Refining an antibody against the chi subunit of DNA polymerase III

The target is the chi subunit of DNA polymerase III: MSQALFYVLEPTSPAATTDGQLKFVCQLAHYYYSQNARVYVLAQDKEQALLIDEALWQYDVSEFTPHNLVGEGPKSGSPIEIGWGTLRSSGRRHVLINLAQEVASFAVSFAQVVDFVPCEEKSKQQARERYKIYRNAGRAMQTEILK

The starting binder is an antibody Fv: VH: EVQLQESGPSLVKPSQTLSLTCSVTGDSITSRFWSWIRKFPGNKLEYMGYISISGSTFYHPSLKSRISITRDTSKNQHYLQLSSVTTEDTATYYCANLLLYYWGEGTLVTVSA VL: DIVLTQSPATLSVTPGDSVSLSCRASQSVYLHLHWYQQKSHESPRLLIKYADILMSGIPSRFSGSGSGTDFTLSINSVETEDFGMYFCQQRYEWLLTFGGGTKLEIK

Computed backbone of the complex, before any changes:
């Protein structure tokens, strides 16, 4: 059964800031990796993808969070891959962590989608549109509030 | 803003231990990786190693038998110790974050009899 | 170890000249190549990250290009404040390495 999980960011949430969002994305990617899931983190653009790469680089090495930008690394990619725009992950993956404004055409291939509702009104409207697309695709919808 | 400042003796005798302190302001030392880099006469830069958020360390293979990077969270400082120094360890020593975006001012350490 | 080879070792130029500095890696580092400037009595300053991303506050006359093993730092119309050392640095693997540097000096 395909699922979609939305995190609703409250203005006072640590994750509502740019740096806080990056840290939370790293925590999510690590969580799914620790559950033996293969993860694709889809950024809006290359700049955001590189910020996520930097943040994962600085994640605690002792737990080793293997990752690569799409097109780099092993033949089948690391357990966590980071892409942007319309770039597709290498091979099949279980979890999509979406930071892009629009739903990617390949989102249907992921059993689990994780998405966000930001604080800013324009971004909230974009998130409502993504929510409708996932729901209309038949996904089981879930929402969590981040305080 | 994050600021880094190295301190310690500027002159060390051969066979002694070089000990340097990096004082950090503007952030907690447990929120980032911290690195040491040195620059030899002749402008050659060498990455020496880091201490991670969890306290794990990585050291340059050529230094592994002589180097120690530690920290004191109550003082918000991290430290470099390099044992059994020779004149070849004469360099300007820098502390920095892992990504090398923030660098200290550097401190020249001369190893001389 | 990933070895970075910079050339030329020294560039002597007149202000207003345009220059290119080369960095070659012993194996592919993809886009994980960064450029630093170090002026006399200063700490290194990051100019360009990920081969071609200009850091905030760095003049637009600086630019970077390349991927894989061959990288170039370009300075369009060198100014007097640009003289100093330039280092490339890779952050593809844990053992970070630097190039030997290019000294940009006044002719």
């Amino acid at each position: 059964m395909s699922q979609a999980l939305f995190y609703v960011l409250e203005p006072t949430s640590p994750a509502a800031t740019t740096d806080g969002q990056l840290k939370f994305v790293c925590q999510l990617a690590h969580y799914y990796y620790s559950q033996n899931a293969r993860v694709y983190v889809l950024a809006q653009d290359k700049e955001q993808a590189l910020l996520i790469d930097e943040a994962l680089w600085q994640y605690d090495v002792s737990e080793f969070t293997p990752h690569n930008l799409v097109g780099e690394g092993p033949k089948s990619g690391s357990p966590i891959e980071i892409g942007w725009g319309t770039l597709r992950s290498s091979g099949r993956r279980h979890v999509l962590i979406n930071l892009a404004q629009e739903v990617a055409s390949f989102a249907v291939s992921f059993a689990q989608v994780v998405d966000f509702v930001p604080c800013e009104e324009k971004s909230k409207q974009q998130a409502r549109e993504r929510y409708k697309i996932y729901r209309n695709a038949g996904r089981a919808m879930q929402t969590e509030i981040l305080k | 803003e994050v600021q880094l400042q190295e301190s310690g003796p500027s002159l060390v005798k051969p066979s002694q231990t070089l000990s340097l302190t990096c004082s950090v302001t503007g952030d907690s030392i447990t929120s980032r990786f911290w690195s040491w880099i040195r620059k030899f006469p002749g402008n050659k830069l060498e990455y020496m190693g880091y201490i991670s958020i969890s306290g794990s360390t990585f050291y340059h293979p050529s230094l592994k038998s002589r180097i120690s990077i530690t920290r004191d969270t109550s003082k918000n400082q991290h430290y470099l110790q390099l044992s059994s120094v020779t004149t070849e360890d004469t360099a300007t020593y820098y502390c920095a974050n892992l990504l090398l975006y923030y660098w200290g001012e550097g401190t020249l350490v001369t190893v001389s009899a | 170890d990933i070895v970075l080879t910079q050339s030329p070792a020294t560039l002597s130029v007149t202000p207003g000249d345009s220059v290119s500095l080369s960095c070659r890696a012993s194996q592919s580092v993809y886009l994980h190549l960064h450029w630093y400037q170090q002026k006399s009595h200063e700490s290194p300053r990051l100019l360009i990250k990920y081969a071609d991303i200009l850091m905030s506050g760095i003049p637009s006359r600086f630019s970077g290009s390349g991927s894989g093993t061959d990288f170039t730092l370009s300075i369009n119309s060198v100014e007097t404040e640009d003289f100093g050392m330039y280092f490339c640095q890779q952050r593809y693997e844990w053992l970070l390495t630097f190039g030997g540097g290019t000294k940009l000096e006044i002719k």

The site includes a helical stretch bearing D53, E54, W57, Q58 and Y59, a loop from D60 to F64, and a strand and loop bearing L69 and E72. Binder residues are always marked heavy or light, and unmarked residues belong to the target. Numbering is sequential along each chain.

All structures and binding effects here are computed predictions, not measurements. Each variant is made from the reference, the best design so far.

The first change is light H32R, replacing a histidine that rests on L69 and hydrogen-bonds to E72. With it, the binder is predicted to bind more tightly, and this variant becomes the reference. The arginine forms salt bridges with both D53 and E72, so its reach and positive charge probably suit this acidic patch.

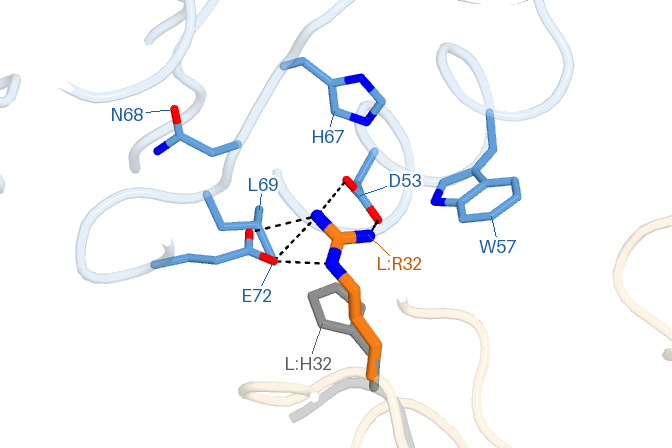
Light H32R, with the old side chain gray, the new one orange, and target residues including D53, L69 and E72 blue. These views use one predicted model apiece and draw its polar contacts as dashes; some don't hold up in repeat predictions, and the text doesn't count them.

Next come heavy L98V and Y101F with light L31V and L96W. Heavy L98 lies against W57 and Q58, heavy Y101 hydrogen-bonds to E54, and the two light leucines graze K46 and W57, respectively. In this variant, the binder's predicted hold is about unchanged, so the reference stays. The smaller heavy V98 loses packing and heavy F101 lacks the bonding hydroxyl, while light W96 settles against W57. Gains and losses may cancel.

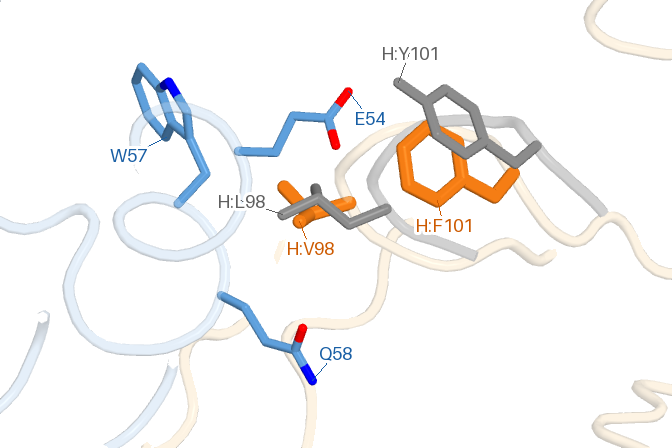
Heavy Y101F and L98V beside E54, W57 and Q58.

Heavy S52N and S54Y are combined with light Y30N and Y92K. Of these, only light Y30 makes substantial contact, lying along L69, G71 and E72 and bonding to the V70 backbone. The set seems to diminish predicted affinity greatly and is dropped. Both new heavy residues reach V61, but light N30 touches only E72. Losing the ring's broad coverage may be part of the cost.

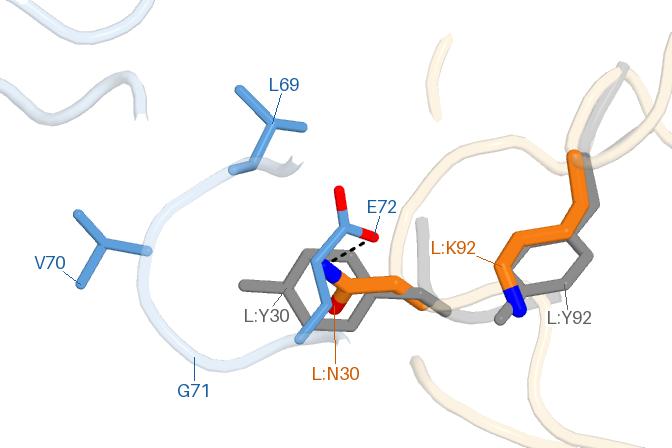
Light Y30N and Y92K with target residues L69 to E72.

Another variant joins heavy F33V and I53V to light L31I and E93T. Heavy F33 contacts Q58 and heavy I53 contacts D60, while the light pair only brush the target. Compared with the reference, these changes produce tighter modelled binding, and all are kept. The backbone of heavy V33 now hydrogen-bonds to Q58, as does heavy N97. Heavy V53 meets Y59, and light I31 meets L69. Removing the bulky ring may let the heavy backbone approach Q58, though no change is tested alone.

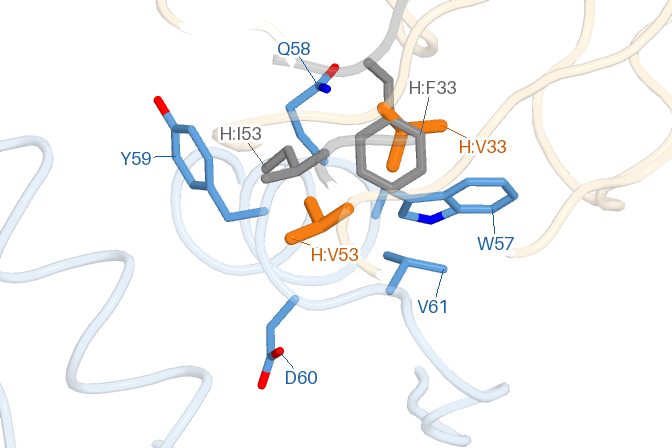
Heavy F33V and I53V with target residues W57 to V61.

Heavy L98I reshapes a side chain that now leans on W57 alone. Set against the reference, the variant is predicted to bind tighter, and it takes over. The isoleucine touches both W57 and Q58, and heavy L99 and light L96 also close onto W57. Since leucine and isoleucine are equal in size, the gain probably comes from where the side chain branches.

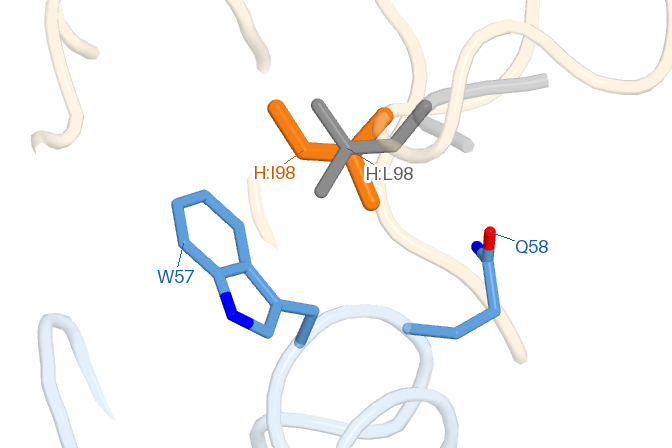
Heavy L98I beside W57 and Q58.

Heavy V33L and N97Q come with light Y50G and R91N. Both heavy residues hydrogen-bond to Q58, light Y50 covers L50 and E54 and bonds to D53, and light R91 rests on W57. The predicted interaction suffers badly, and the reference stands. Both heavy positions lose their bonds to Q58, and light G50 offers just a backbone bond to K46. Longer side chains may crowd Q58, while glycine cannot replace a ring's surface.

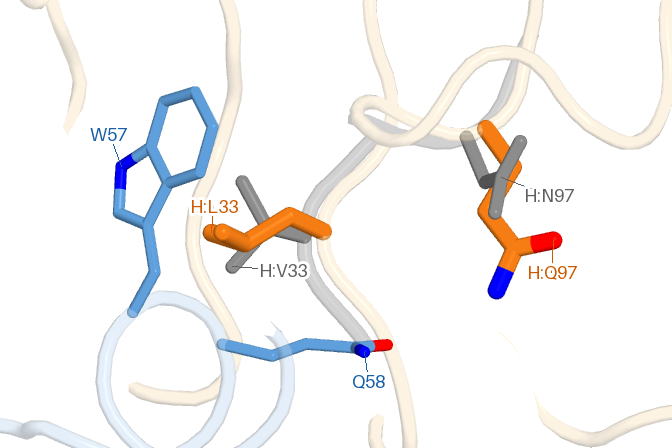
Heavy V33L and N97Q near W57 and Q58, with the old binder laid onto the new pose.

Heavy F58L and light W94P replace two aromatics, the first without lasting target contact and the second grazing W57. With these changes, the binder is predicted to bind more tightly, and both carry forward. Heavy L58 meets E63, light P94 nestles against W57 and F64, and heavy Y50 gains a bond to the E63 backbone. Smaller residues may let this target loop sit closer, though the credit cannot be divided.

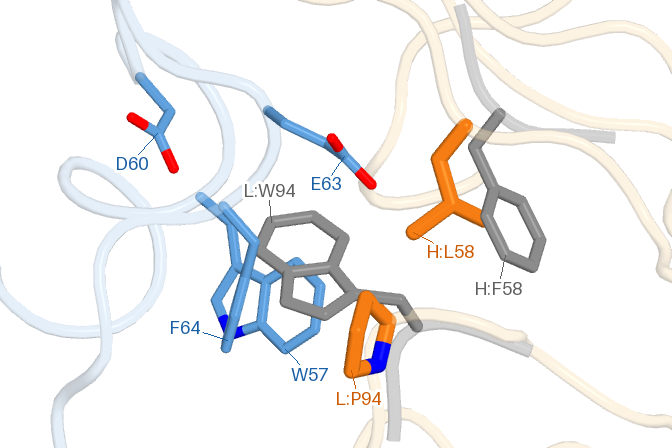
Light W94P and heavy F58L near W57, E63 and F64.

The next variant carries heavy V33P, L58D and I98Q with light R32N. The old heavy residues engage W57, Q58, D60 and E63, and light R32 bridges D53 and E72. Here the binder's computed hold is far weaker, so nothing is kept. Light N32 retains only a hydrogen bond to E72, heavy P33 loses the backbone bonds to Q58, heavy D58 leaves E63, and heavy Q98 makes only faint contact. The lost positive charge and proline's missing backbone NH are both plausible causes.

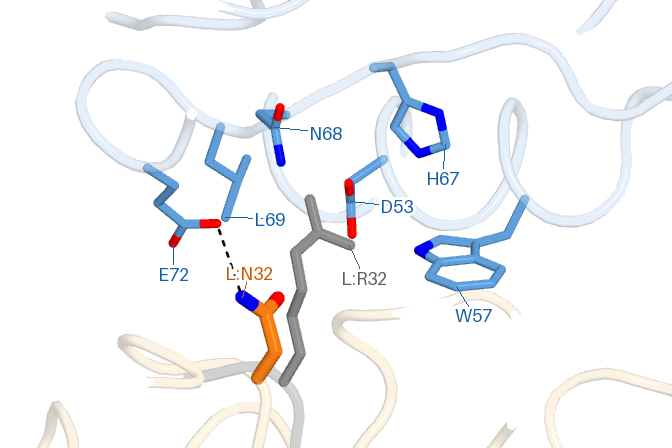
Light R32N among target residues including D53, L69 and E72.

Heavy R32T shortens a residue that lies against Q58. It seems to diminish predicted affinity and is set aside. The threonine bonds to the Q58 backbone, but heavy V33 loses D60 and heavy Y50 loses E63. The new bond apparently cannot repay a shift in how the heavy chain sits, or the loss of positive charge near an acidic surface.

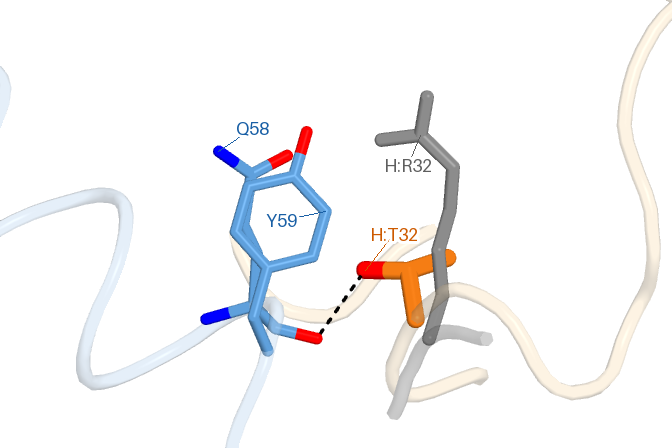
Heavy R32T beside Q58 and Y59.

Heavy N97W and Y101K are paired with light Y30T and Y50R. The original residues hydrogen-bond to Q58, E54, the G73 backbone and D53, respectively. Compared with the reference, the set produces far looser predicted binding and is discarded. The variant cannot be placed reliably on the target, so contacts offer no explanation.

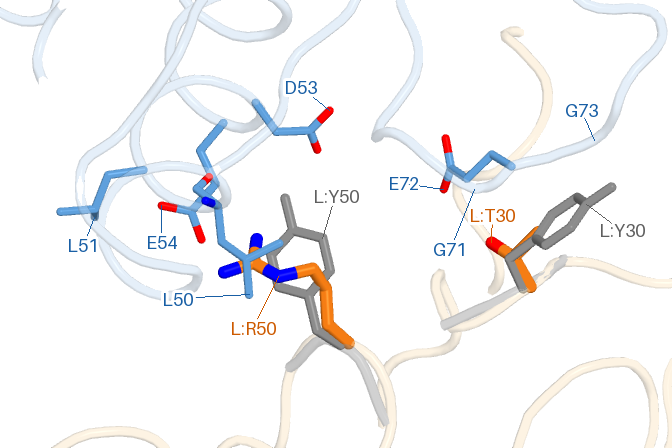
Light Y50R and Y30T laid onto the earlier design's pose, near D53, E54 and E72.

Heavy S31M and V33Q accompany light Y30T and I31E. Heavy S31 skims the target, heavy V33 bonds to Q58, light Y30 lies on E72 and G73, and light I31 covers L69. Against the reference, this variant is predicted to bind far more weakly, and it is dropped. Heavy Q33 still bonds to Q58 but loses the backbone pairing. Light E31 gains a salt bridge to K46 yet sits near E72, where repulsion may add to the cost.

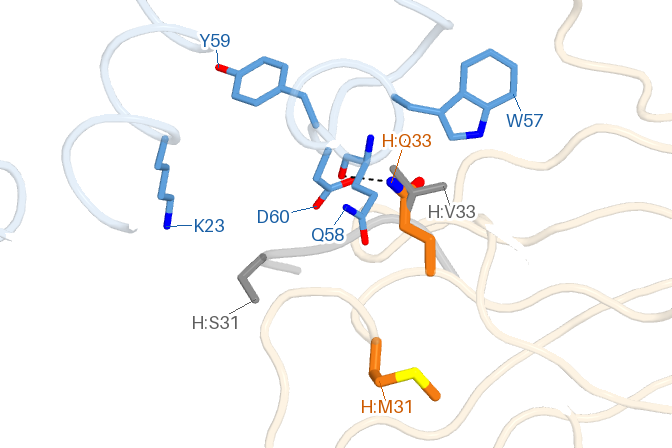
Heavy V33Q and S31M near K23, Q58, Y59 and D60.

Heavy S31G, S56N and L99F come with light R91P. Heavy S31 is peripheral, heavy S56 touches E63, heavy L99 touches E54 and W57, and light R91 flanks W57. The modelled interaction suffers greatly, leaving the reference in place. Heavy F99 adds contact with Q58, but light P91 leaves W57 and heavy V33 loses its backbone pairing with Q58. The larger ring or the rigid proline may distort the fit.

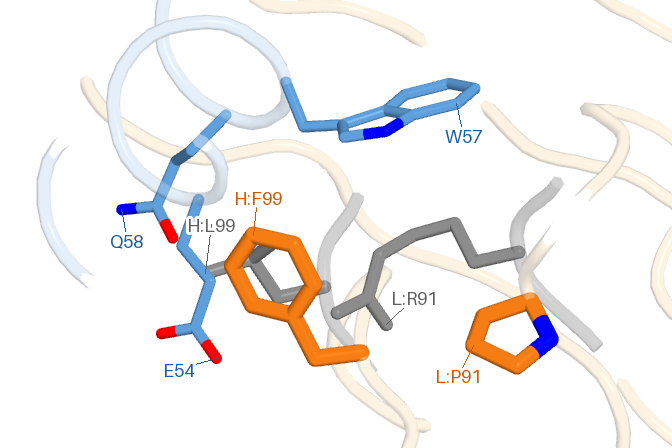
Heavy L99F and light R91P beside E54, W57 and Q58.

Heavy Y101S removes a ring that touches and hydrogen-bonds to E54. With this change, the binder is predicted to bind about as tightly, and the reference stays. The serine makes no lasting contact, while light K49 packs against E54. The tyrosine therefore looks dispensable, perhaps because that lysine already pairs with the acid.

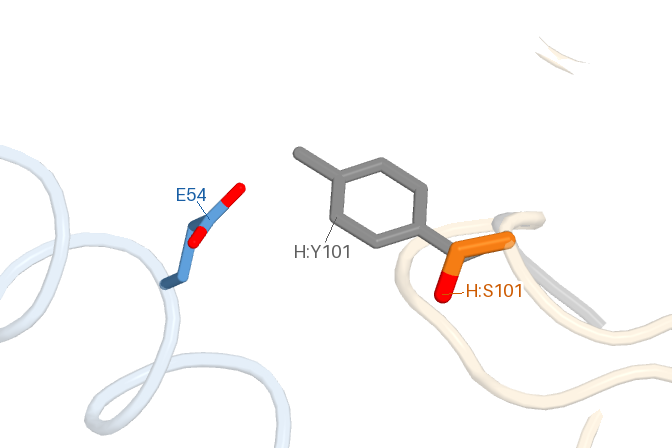
Heavy Y101S beside E54.

Light Y30D replaces the ring that lies on E72 and G73 and bonds to the G73 backbone. In this variant, the predicted hold is weaker, so the tyrosine remains. The aspartate loses G73 and puts a negative charge beside E72, making repulsion a likely contributor.

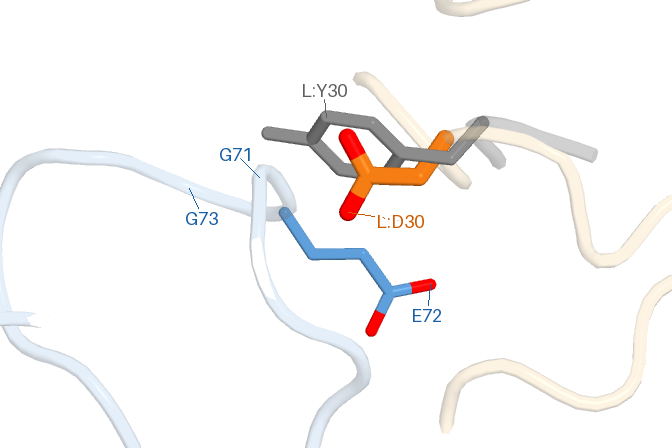
Light Y30D beside G71, E72 and G73.

Heavy Y50R joins light Y30S, P94F and L96I. Heavy Y50 bonds to the E63 backbone, light Y30 covers E72 and G73, light P94 meets W57 and F64, and light L96 meets W57. The set seems to leave predicted affinity roughly intact, and the reference is retained. Light S30 bonds to E72 and light F94 keeps F64, but heavy R50 only grazes the target and light I96 loses contact. These thinner contacts do not explain the even result.

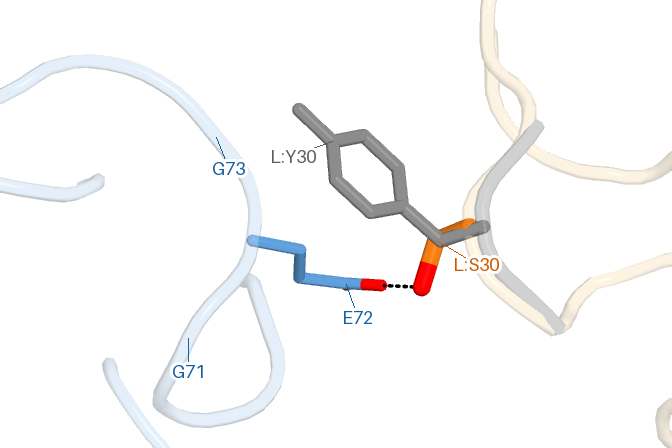
Light Y30S beside G71, E72 and G73.

The best design carries heavy F33V, I53V, F58L and L98I with light L31I, H32R, E93T and W94P. It is predicted to bind far better than the start, with a confidently modelled interface.

Its sequence is: VH: EVQLQESGPSLVKPSQTLSLTCSVTGDSITSRVWSWIRKFPGNKLEYMGYISVSGSTLYHPSLKSRISITRDTSKNQHYLQLSSVTTEDTATYYCANILLYYWGEGTLVTVSA VL: DIVLTQSPATLSVTPGDSVSLSCRASQSVYIRLHWYQQKSHESPRLLIKYADILMSGIPSRFSGSGSGTDFTLSINSVETEDFGMYFCQQRYTPLLTFGGGTKLEIK

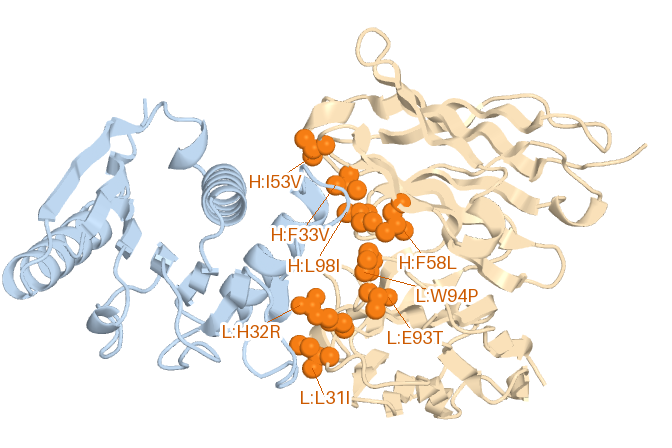
The final complex, with the target pale blue, the binder pale orange, and side chains that differ from the start as orange spheres.

The predictions favor a binder that fits closely around W57 and Q58 and answers the nearby acids with positive charge. The clearest support is for light R32, bridging D53 and E72, and the branched hydrophobic heavy I98, against W57 and Q58. Arginine is also preferred to threonine at heavy 32. Grouped changes suggest a compact valine at heavy 33 with its backbone free to bond to Q58, asparagine at heavy 97, and modest nonpolar residues at heavy 58 and light 31 and 94, although phenylalanine at light 94 is tolerated in one combination. They also favor keeping light Y50 and light R91 against the helix, whereas heavy 101 is forgiving. The predictions argue against acidic residues near E72 and, less directly, against bulky or rigid replacements that disturb the backbone pairing with Q58.